Q: What is the target, and where does the binder sit?

A: It is an HNH endonuclease from Aeromicrobium, possibly just one domain of it. The site spans a helix, nearby loops and a strand, and the binder is a helical miniprotein of 86 residues. All structures and binding changes here are computed predictions, not experimental observations.

Q: The target sequence is: MSTTSRFSEETRAVILARAGYCCELCGRSSRIWSGWSVHHRRPARMGGDRRPETRGAANGVLLCGSGVDGCHGWIESHPAEARGKGLILRRDEIPAEVVVELKRGAVLLDDRGGFELAA

The starting binder is: MLRAILEFFSDENFEENPKMFLAAVVHELEQAKERGEKISRRVLEQLFKRLIKAAKKIGDKKLLEELERSREKSFEEFGDILVDSQ

Here is the predicted structure of the unmutated complex.
């Protein structure tokens, strides 16, 4: 992933704080994870994505696991369901405007590490 | 949530993202100050001790110097919200 599309260390810290340092999809604590990532809801495709919301906190979700286990693995093996939950966005979608279904509920995320319940 | 940072911390996580942990500590201090909340002095000391110990293991002297400066600055800047543990 190009550096223009990576979350800054500051944004990753903001996302972790929003998550309470737990997986945002299943709610489990880091004590039992095999791995973790800050997942891009709207992926930066080959060639990167220079739009600023790509690097914003609303585009990131803290997930446990790897590409083969945990919630990270679930997204990889269930892309249609993940899209239905707002965890995988289309290229023309703005992350802060699309509801995402997390353990805490269906929410709108903002780029400052906040959220609002959508329902 | 400083205690949650300690639980999240591992040498592996720190080695992959050393400055992220410093950013997380500062962010939590900023949030607490904005909300009028108090922070345990002991937990903040434990966090910096763990970060500094991990930086020494890596052998990154520039990171270690940054952590030492940030520790000093954090205790100065946020001293008014630090309390002894209950």
């Amino acid at each position: 992933m190009s550096t223009t599309s990576r979350f800054s260390e500051e944004t990753r810290a903001v996302i972790l704080a929003r998550a309470g340092y737990c997986c945002e999809l299943c709610g489990r604590s880091s004590r039992i994870w095999s791995g973790w990532s800050v997942h891009h809801r709207r992926p930066a495709r080959m060639g990167g994505d220079r739009r600023p919301e790509t690097r914003g906190a609303a585009n990131g979700v803290l997930l446990c696991g790897s590409g083969v286990d945990g919630c990270h693995g679930w997204i990889e093996s269930h892309p249609a369901e993940a899209r239905g939950k707002g965890l995988i966005l289309r290229r023309d979608e703005i992350p802060a405007e699309v509801v995402v279904e997390l353990k805490r509920g269906a929410v709108l995320l903002d780029d400052r590490g906040g959220f609002e319940l959508a329902a | 949530m400083l205690r949650a940072i300690l639980e999240f911390f591992s040498d592996e996580n720190f080695e992959e993202n050393p400055k992220m942990f410093l950013a997380a500590v500062v962010h939590e201090l900023e949030q607490a100050k904005e909300r009028g909340e108090k922070i345990s002095r002991r937990v903040l000391e434990q966090l910096f001790k763990r970060l500094i110990k991990a930086a020494k293991k890596i052998g990154d002297k520039k990171l270690l110097e940054e952590l030492e400066r940030s520790r000093e600055k954090s205790f100065e800047e946020f001293g008014d919200i630090l309390v002894d543990s209950q």

Binder Phe8, in helix 1, rests against target Leu16, Tyr21, Ser30, Trp33 and Trp36. What does Phe8→Leu do?

A: The mutant scores far below the starting design and has no reliable bound pose. Leucine is still hydrophobic, but this aromatic-rich patch probably needs the broad, flat ring.

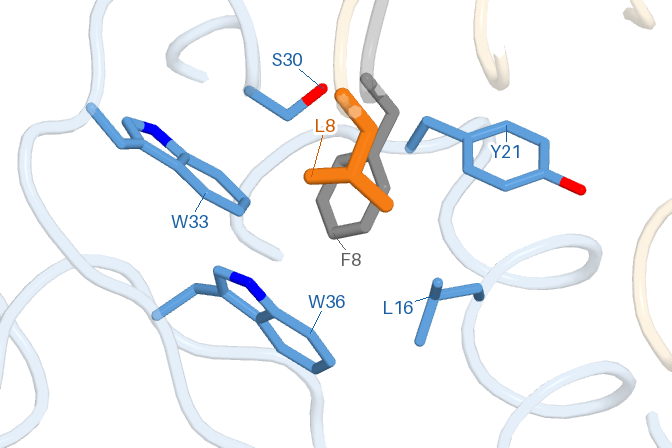
Binder Phe8→Leu, with the old side chain gray, the new one orange, and target Leu16, Tyr21, Ser30, Trp33 and Trp36 blue. In every panel, a dashed line is a polar contact in that particular model; the text counts only contacts that most of the models share.

Q: Binder Asn17, in a loop, hydrogen-bonds to target Arg12. What about Asn17→Glu?

A: It ranks about level with the start, so Asn17 stays. Glutamate lies against Arg12 and forms a salt bridge, which may simply replace one polar contact with another of similar worth.

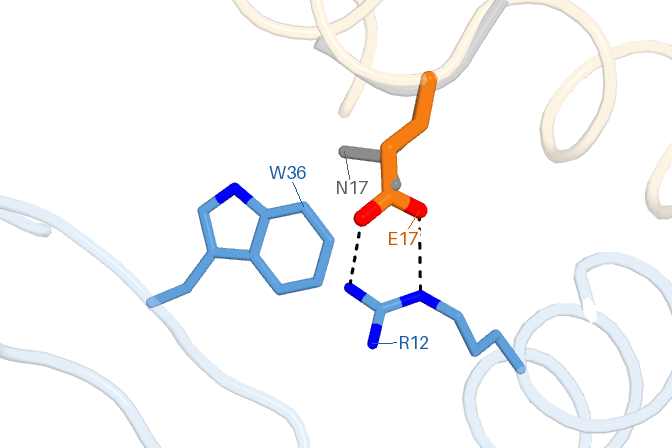
Binder Asn17→Glu beside target Arg12 and Trp36.

Q: And Asn17→Asp, at that same hydrogen bond?

A: Predicted binding is essentially unchanged, and the mutation is dropped. Aspartate also makes a salt bridge with target Arg12; perhaps the cost of shedding water offsets the attraction.

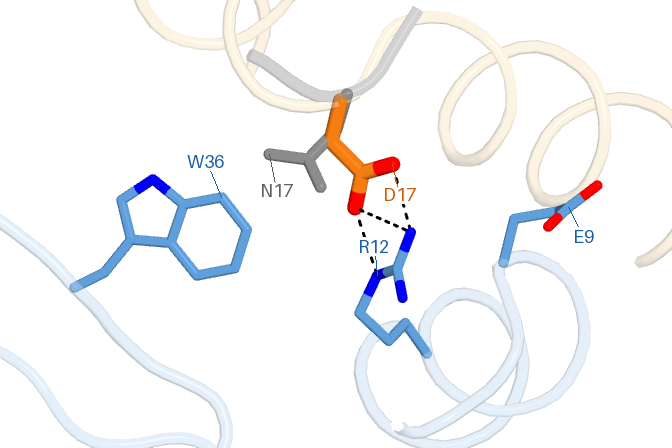
Binder Asn17→Asp with target Glu9, Arg12 and Trp36.

Q: Binder Ala24, in helix 3, only grazes target Ala13 and Tyr21. How does Ala24→Val fare?

A: It is predicted to bind more weakly than the start. Valine makes fuller contact with both residues, but its branched side chain may crowd the gap or suit the helix less well.

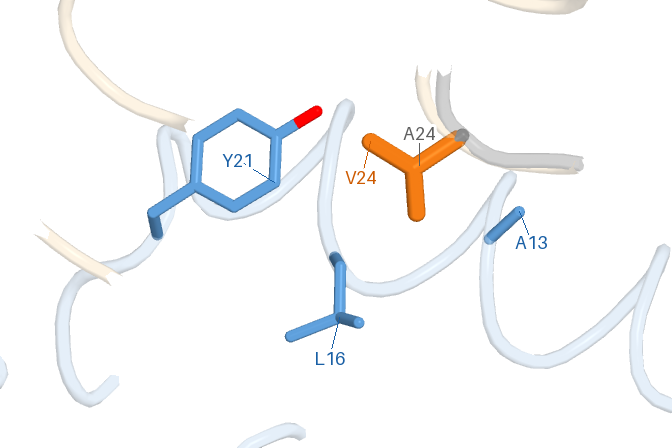
Binder Ala24→Val near target Ala13, Leu16 and Tyr21.

Q: Further along that helix, binder His27 touches target Val14. What happens with His27→Tyr?

A: The mutant ranks far lower than the start. It cannot be placed on the target with confidence, so contacts offer no explanation, though the larger ring may not fit.

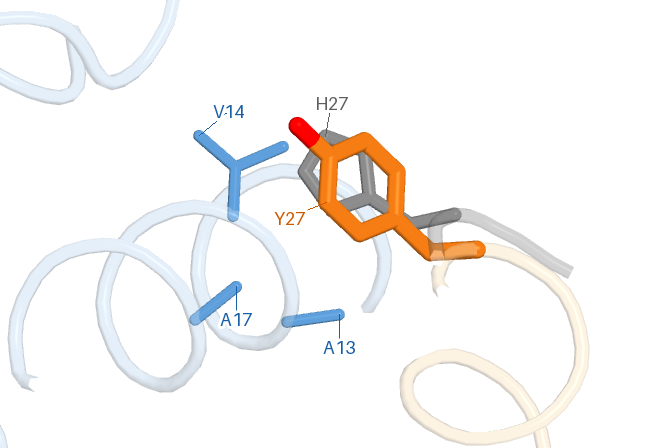
Binder His27→Tyr with target Ala13, Val14 and Ala17.

Q: Binder Asn13, in helix 2, lies against target Trp36 and hydrogen-bonds to it. What about Asn13→Thr?

A: This scores far below the start, and no convincing pose emerges. Threonine is polar too, but it is shorter and branches near the backbone, so it probably cannot reproduce asparagine's geometry.

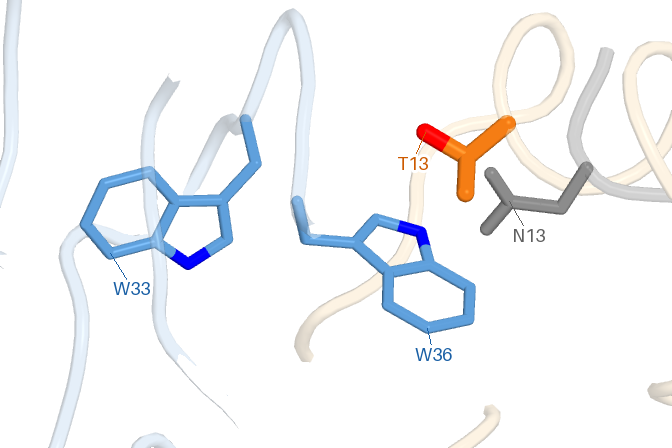
Binder Asn13→Thr beside target Trp33 and Trp36.

Q: Met1, at the binder's tip, contacts target Gly20 and Tyr21. What does Met1→Ser do?

A: It is predicted to bind more tightly and becomes the running best. Serine merely brushes Tyr21, so the contacts don't explain the gain. A small polar residue may be better suited to the start of helix 1.

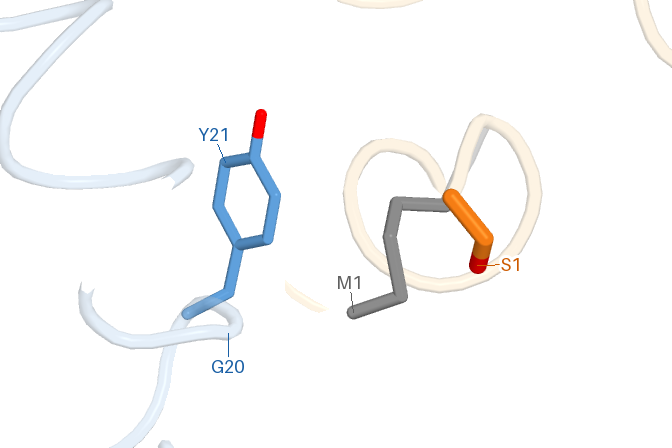
Binder Met1→Ser near target Gly20 and Tyr21.

Q: Binder Gln46, in helix 4, has no lasting contact with the target. How does Gln46→Lys compare?

A: It scores about the same as the running best and is not kept. Lysine makes no persistent contact either, so the added charge is probably too remote to matter.

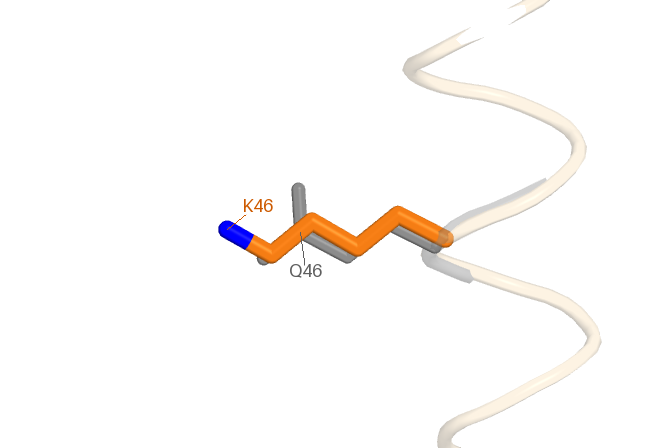
Binder Gln46→Lys, with no target residue near enough to draw.

Q: Binder Ala23, in helix 3, sits against target Glu10. What about Ala23→Ile?

A: It ranks lower than the running best. Isoleucine reaches target Glu9 and Ala13 as well as Glu10, but binder His27 loses target Val14. Extra bulk here may lever the far part of the helix away.

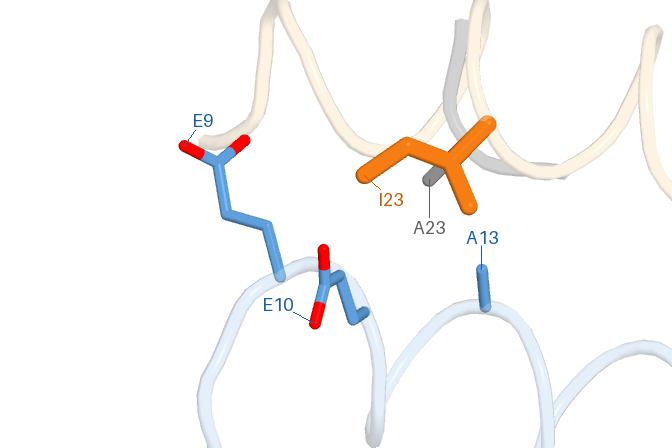
Binder Ala23→Ile with target Glu9, Glu10 and Ala13.

Q: Binder Ile5, in helix 1, leans on target Tyr21. What follows from Ile5→Ser?

A: The mutant is predicted to bind far more weakly than the running best, and its placement is uncertain. Small, polar serine likely removes hydrophobic cover from the tyrosine ring.

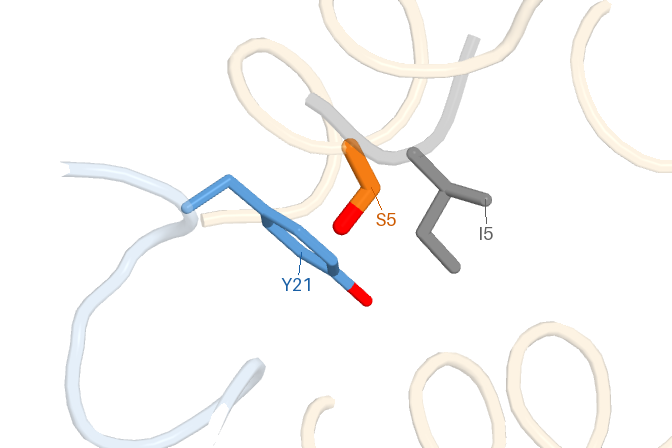
Binder Ile5→Ser beside target Tyr21.

Q: With Ser1 in place, binder Asn17 still hydrogen-bonds to target Arg12. What does Asn17→Glu do now?

A: It roughly ties with the running best, which stays as it is. Glutamate forms the salt bridge and touches target Trp36. Binder Phe8 also shifts, trading its packing against target Leu16, Ser30 and Trp33 for Ser29, Arg31 and a backbone hydrogen bond to Ser30. The gains and losses may cancel.

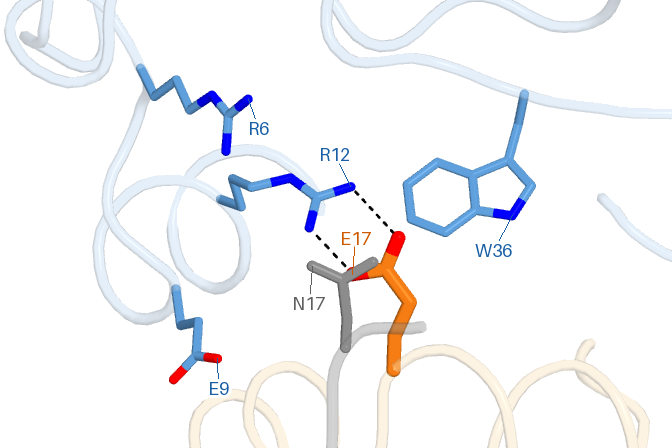
Binder Asn17→Glu among target Arg6, Glu9, Arg12 and Trp36.

Q: Binder Ala4, in helix 1, touches target Tyr21. How about Ala4→Leu?

A: The ranking hardly moves, so the running best keeps alanine. Leucine meets the same tyrosine and finds no new partner, suggesting that its extra carbons add little.

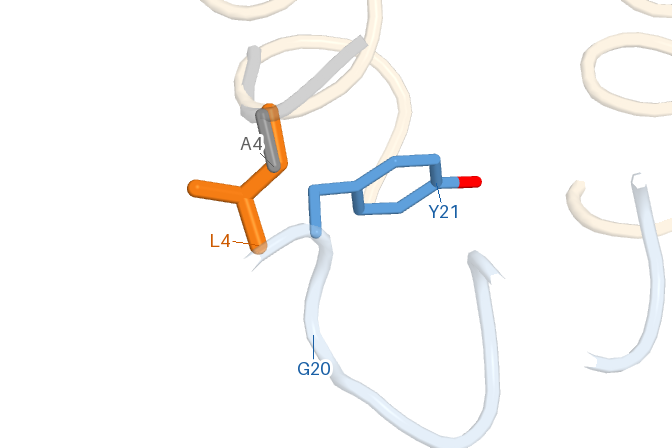
Binder Ala4→Leu near target Gly20 and Tyr21.

Q: Back at binder Ile5, against target Tyr21, what does Ile5→Met do?

A: It scores above the running best and replaces it, so Ser1 and Met5 both carry forward. Methionine keeps the Tyr21 contact, while binder Ala24 settles against target Ala13 and binder Phe8 loses its packing with target Ser30. A flexible, unbranched hydrophobic chain may cover the ring while letting the helices seat better.

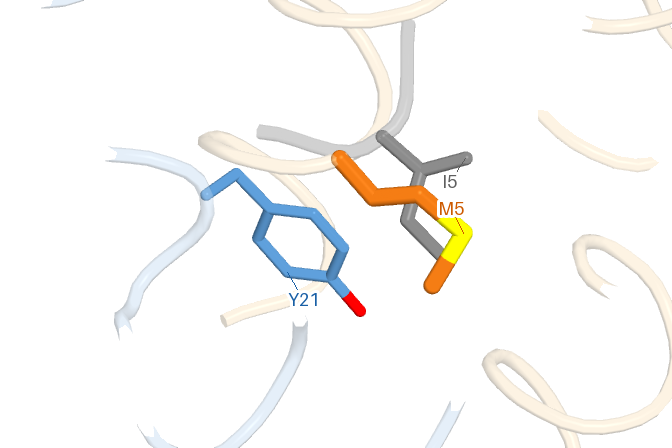
Binder Ile5→Met beside target Tyr21.

Q: Binder Ala23 still contacts target Glu10. How does Ala23→Ile fare in this background?

A: It ranks far lower than the running best. Isoleucine again touches target Glu9, Glu10 and Ala13, but binder Ala4 loses target Tyr21. Binder Phe8 leaves target Leu16 and Trp33 for Cys22, Ser29 and a backbone hydrogen bond to Ser30. As before, local bulk seems to disturb the fit elsewhere.

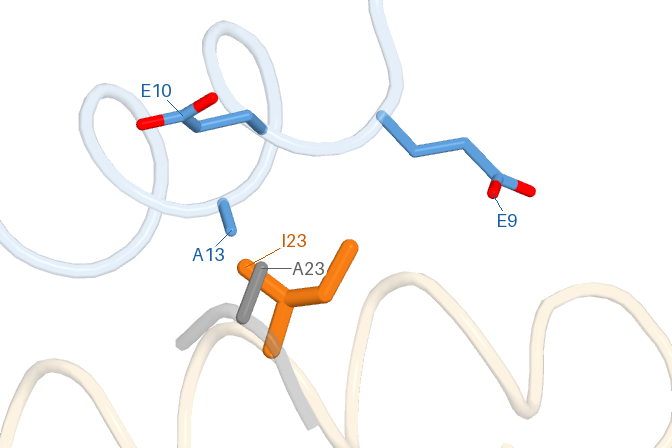
Binder Ala23→Ile alongside target Glu9, Glu10 and Ala13.

Q: What about Asn13→Asp, where the binder's asparagine both packs and hydrogen-bonds with target Trp36?

A: This mutant is predicted to bind more weakly than the running best. The hydrogen bond survives, but the packing goes, and binder Ala4 and Phe8 change contacts just as in the previous mutant. Taken with the threonine result, this suggests that both asparagine's shape and its neutrality suit the tryptophan.

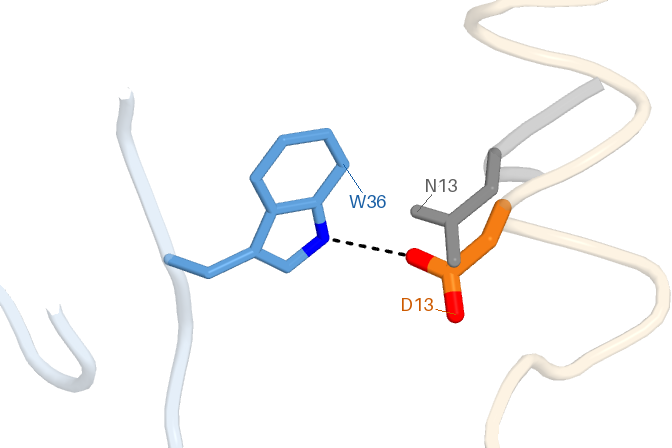
Binder Asn13→Asp beside target Trp36.

Q: Binder Met20, in helix 3, contacts target Glu9, Arg12, Ala13, Leu16 and Trp36, with a backbone hydrogen bond to Glu9. What happens with Met20→Ile?

A: It scores below the running best. Isoleucine retains only the packing against Glu9 and Arg12, and binder Asn13 no longer rests on target Trp36. The shorter, branched chain apparently lacks the reach to span this patch.

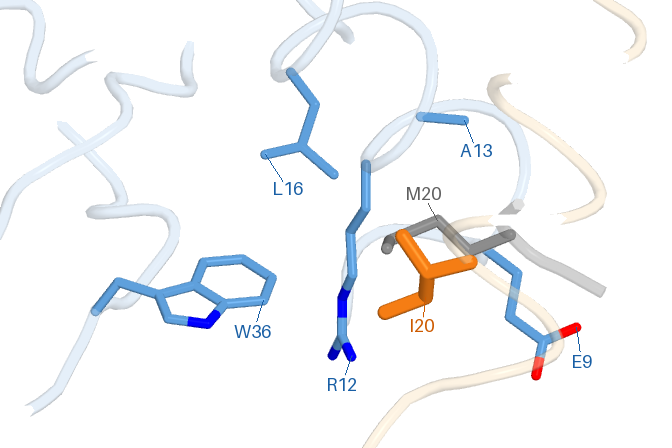
Binder Met20→Ile among target Glu9, Arg12, Ala13, Leu16 and Trp36.

Q: Binder Met5 lies on target Tyr21. What does Met5→Ala do?

A: The mutant ranks lower than the running best. Alanine still touches Tyr21, but binder Ala24 loses target Ala13 and binder Phe8 regains target Ser30. That reverses the changes that came with methionine, suggesting that its length helps set the fit.

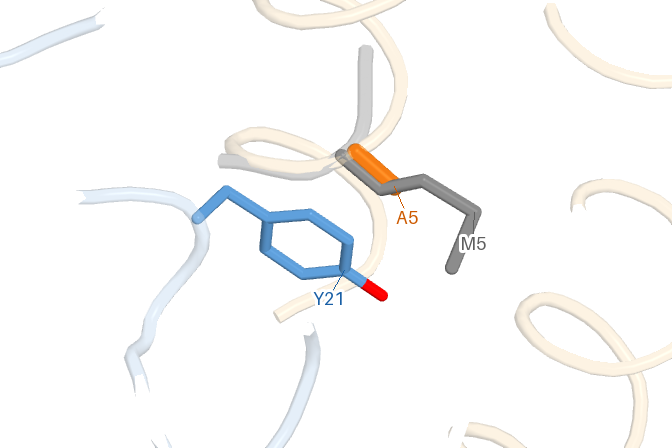
Binder Met5→Ala beside target Tyr21.

Q: In the running best, Phe8 nestles among target Leu16, Tyr21, Trp33 and Trp36. What about Phe8→Met?

A: It is predicted to bind far more weakly and yields no trustworthy pose. Neither methionine nor leucine stands in for phenylalanine, so ring shape probably matters beyond hydrophobicity alone.

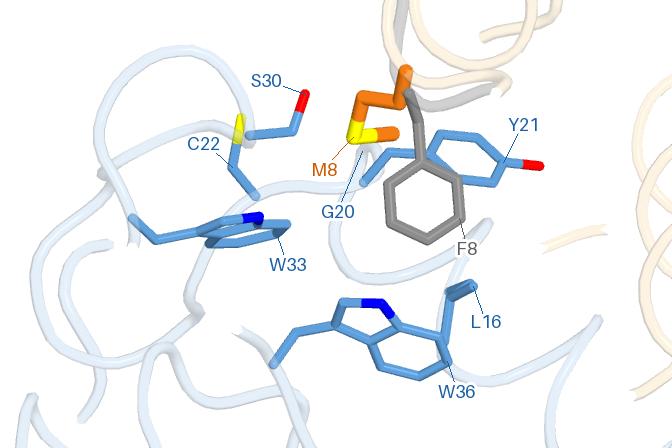
Binder Phe8→Met, laid onto the earlier design's pose, with target residues including Leu16, Tyr21, Trp33 and Trp36.

Q: Which design is best overall?

A: The one carrying Met1→Ser and Ile5→Met. It ranks far higher than the start, and its interface is predicted with confidence. Its sequence is: SLRAMLEFFSDENFEENPKMFLAAVVHELEQAKERGEKISRRVLEQLFKRLIKAAKKIGDKKLLEELERSREKSFEEFGDILVDSQ

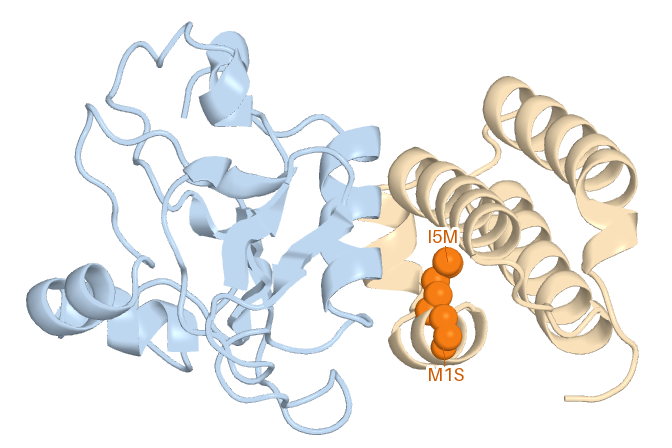
The final complex, with the target pale blue, the binder pale orange, and side chains that differ from the start as orange spheres.

Q: So what does this target want from a binder?

A: The predictions favor an aromatic ring at binder position 8, set among target Leu16, Tyr21, Trp33 and Trp36. They favor long, flexible hydrophobic chains at positions 5 and 20, with Met5 covering target Tyr21 and Met20 reaching target Leu16 and Trp36. Position 13 does best with asparagine's neutral amide against that tryptophan.

Binder positions 23 and 24 are best left as alanine where they meet the target helix, with histidine at 27 by target Val14 and serine at 1. Binder Glu28 hydrogen-bonds to target Tyr21, though no mutant tests its importance. An acid at binder position 17, leucine at 4 or lysine at 46 makes little predicted difference.

The predictions argue against removing the ring at binder position 8, putting small residues at 5, shortening 20, replacing the amide at 13, or adding bulk at 23, 24 or 27. A larger side chain can touch more of this target and still leave the design ranking lower.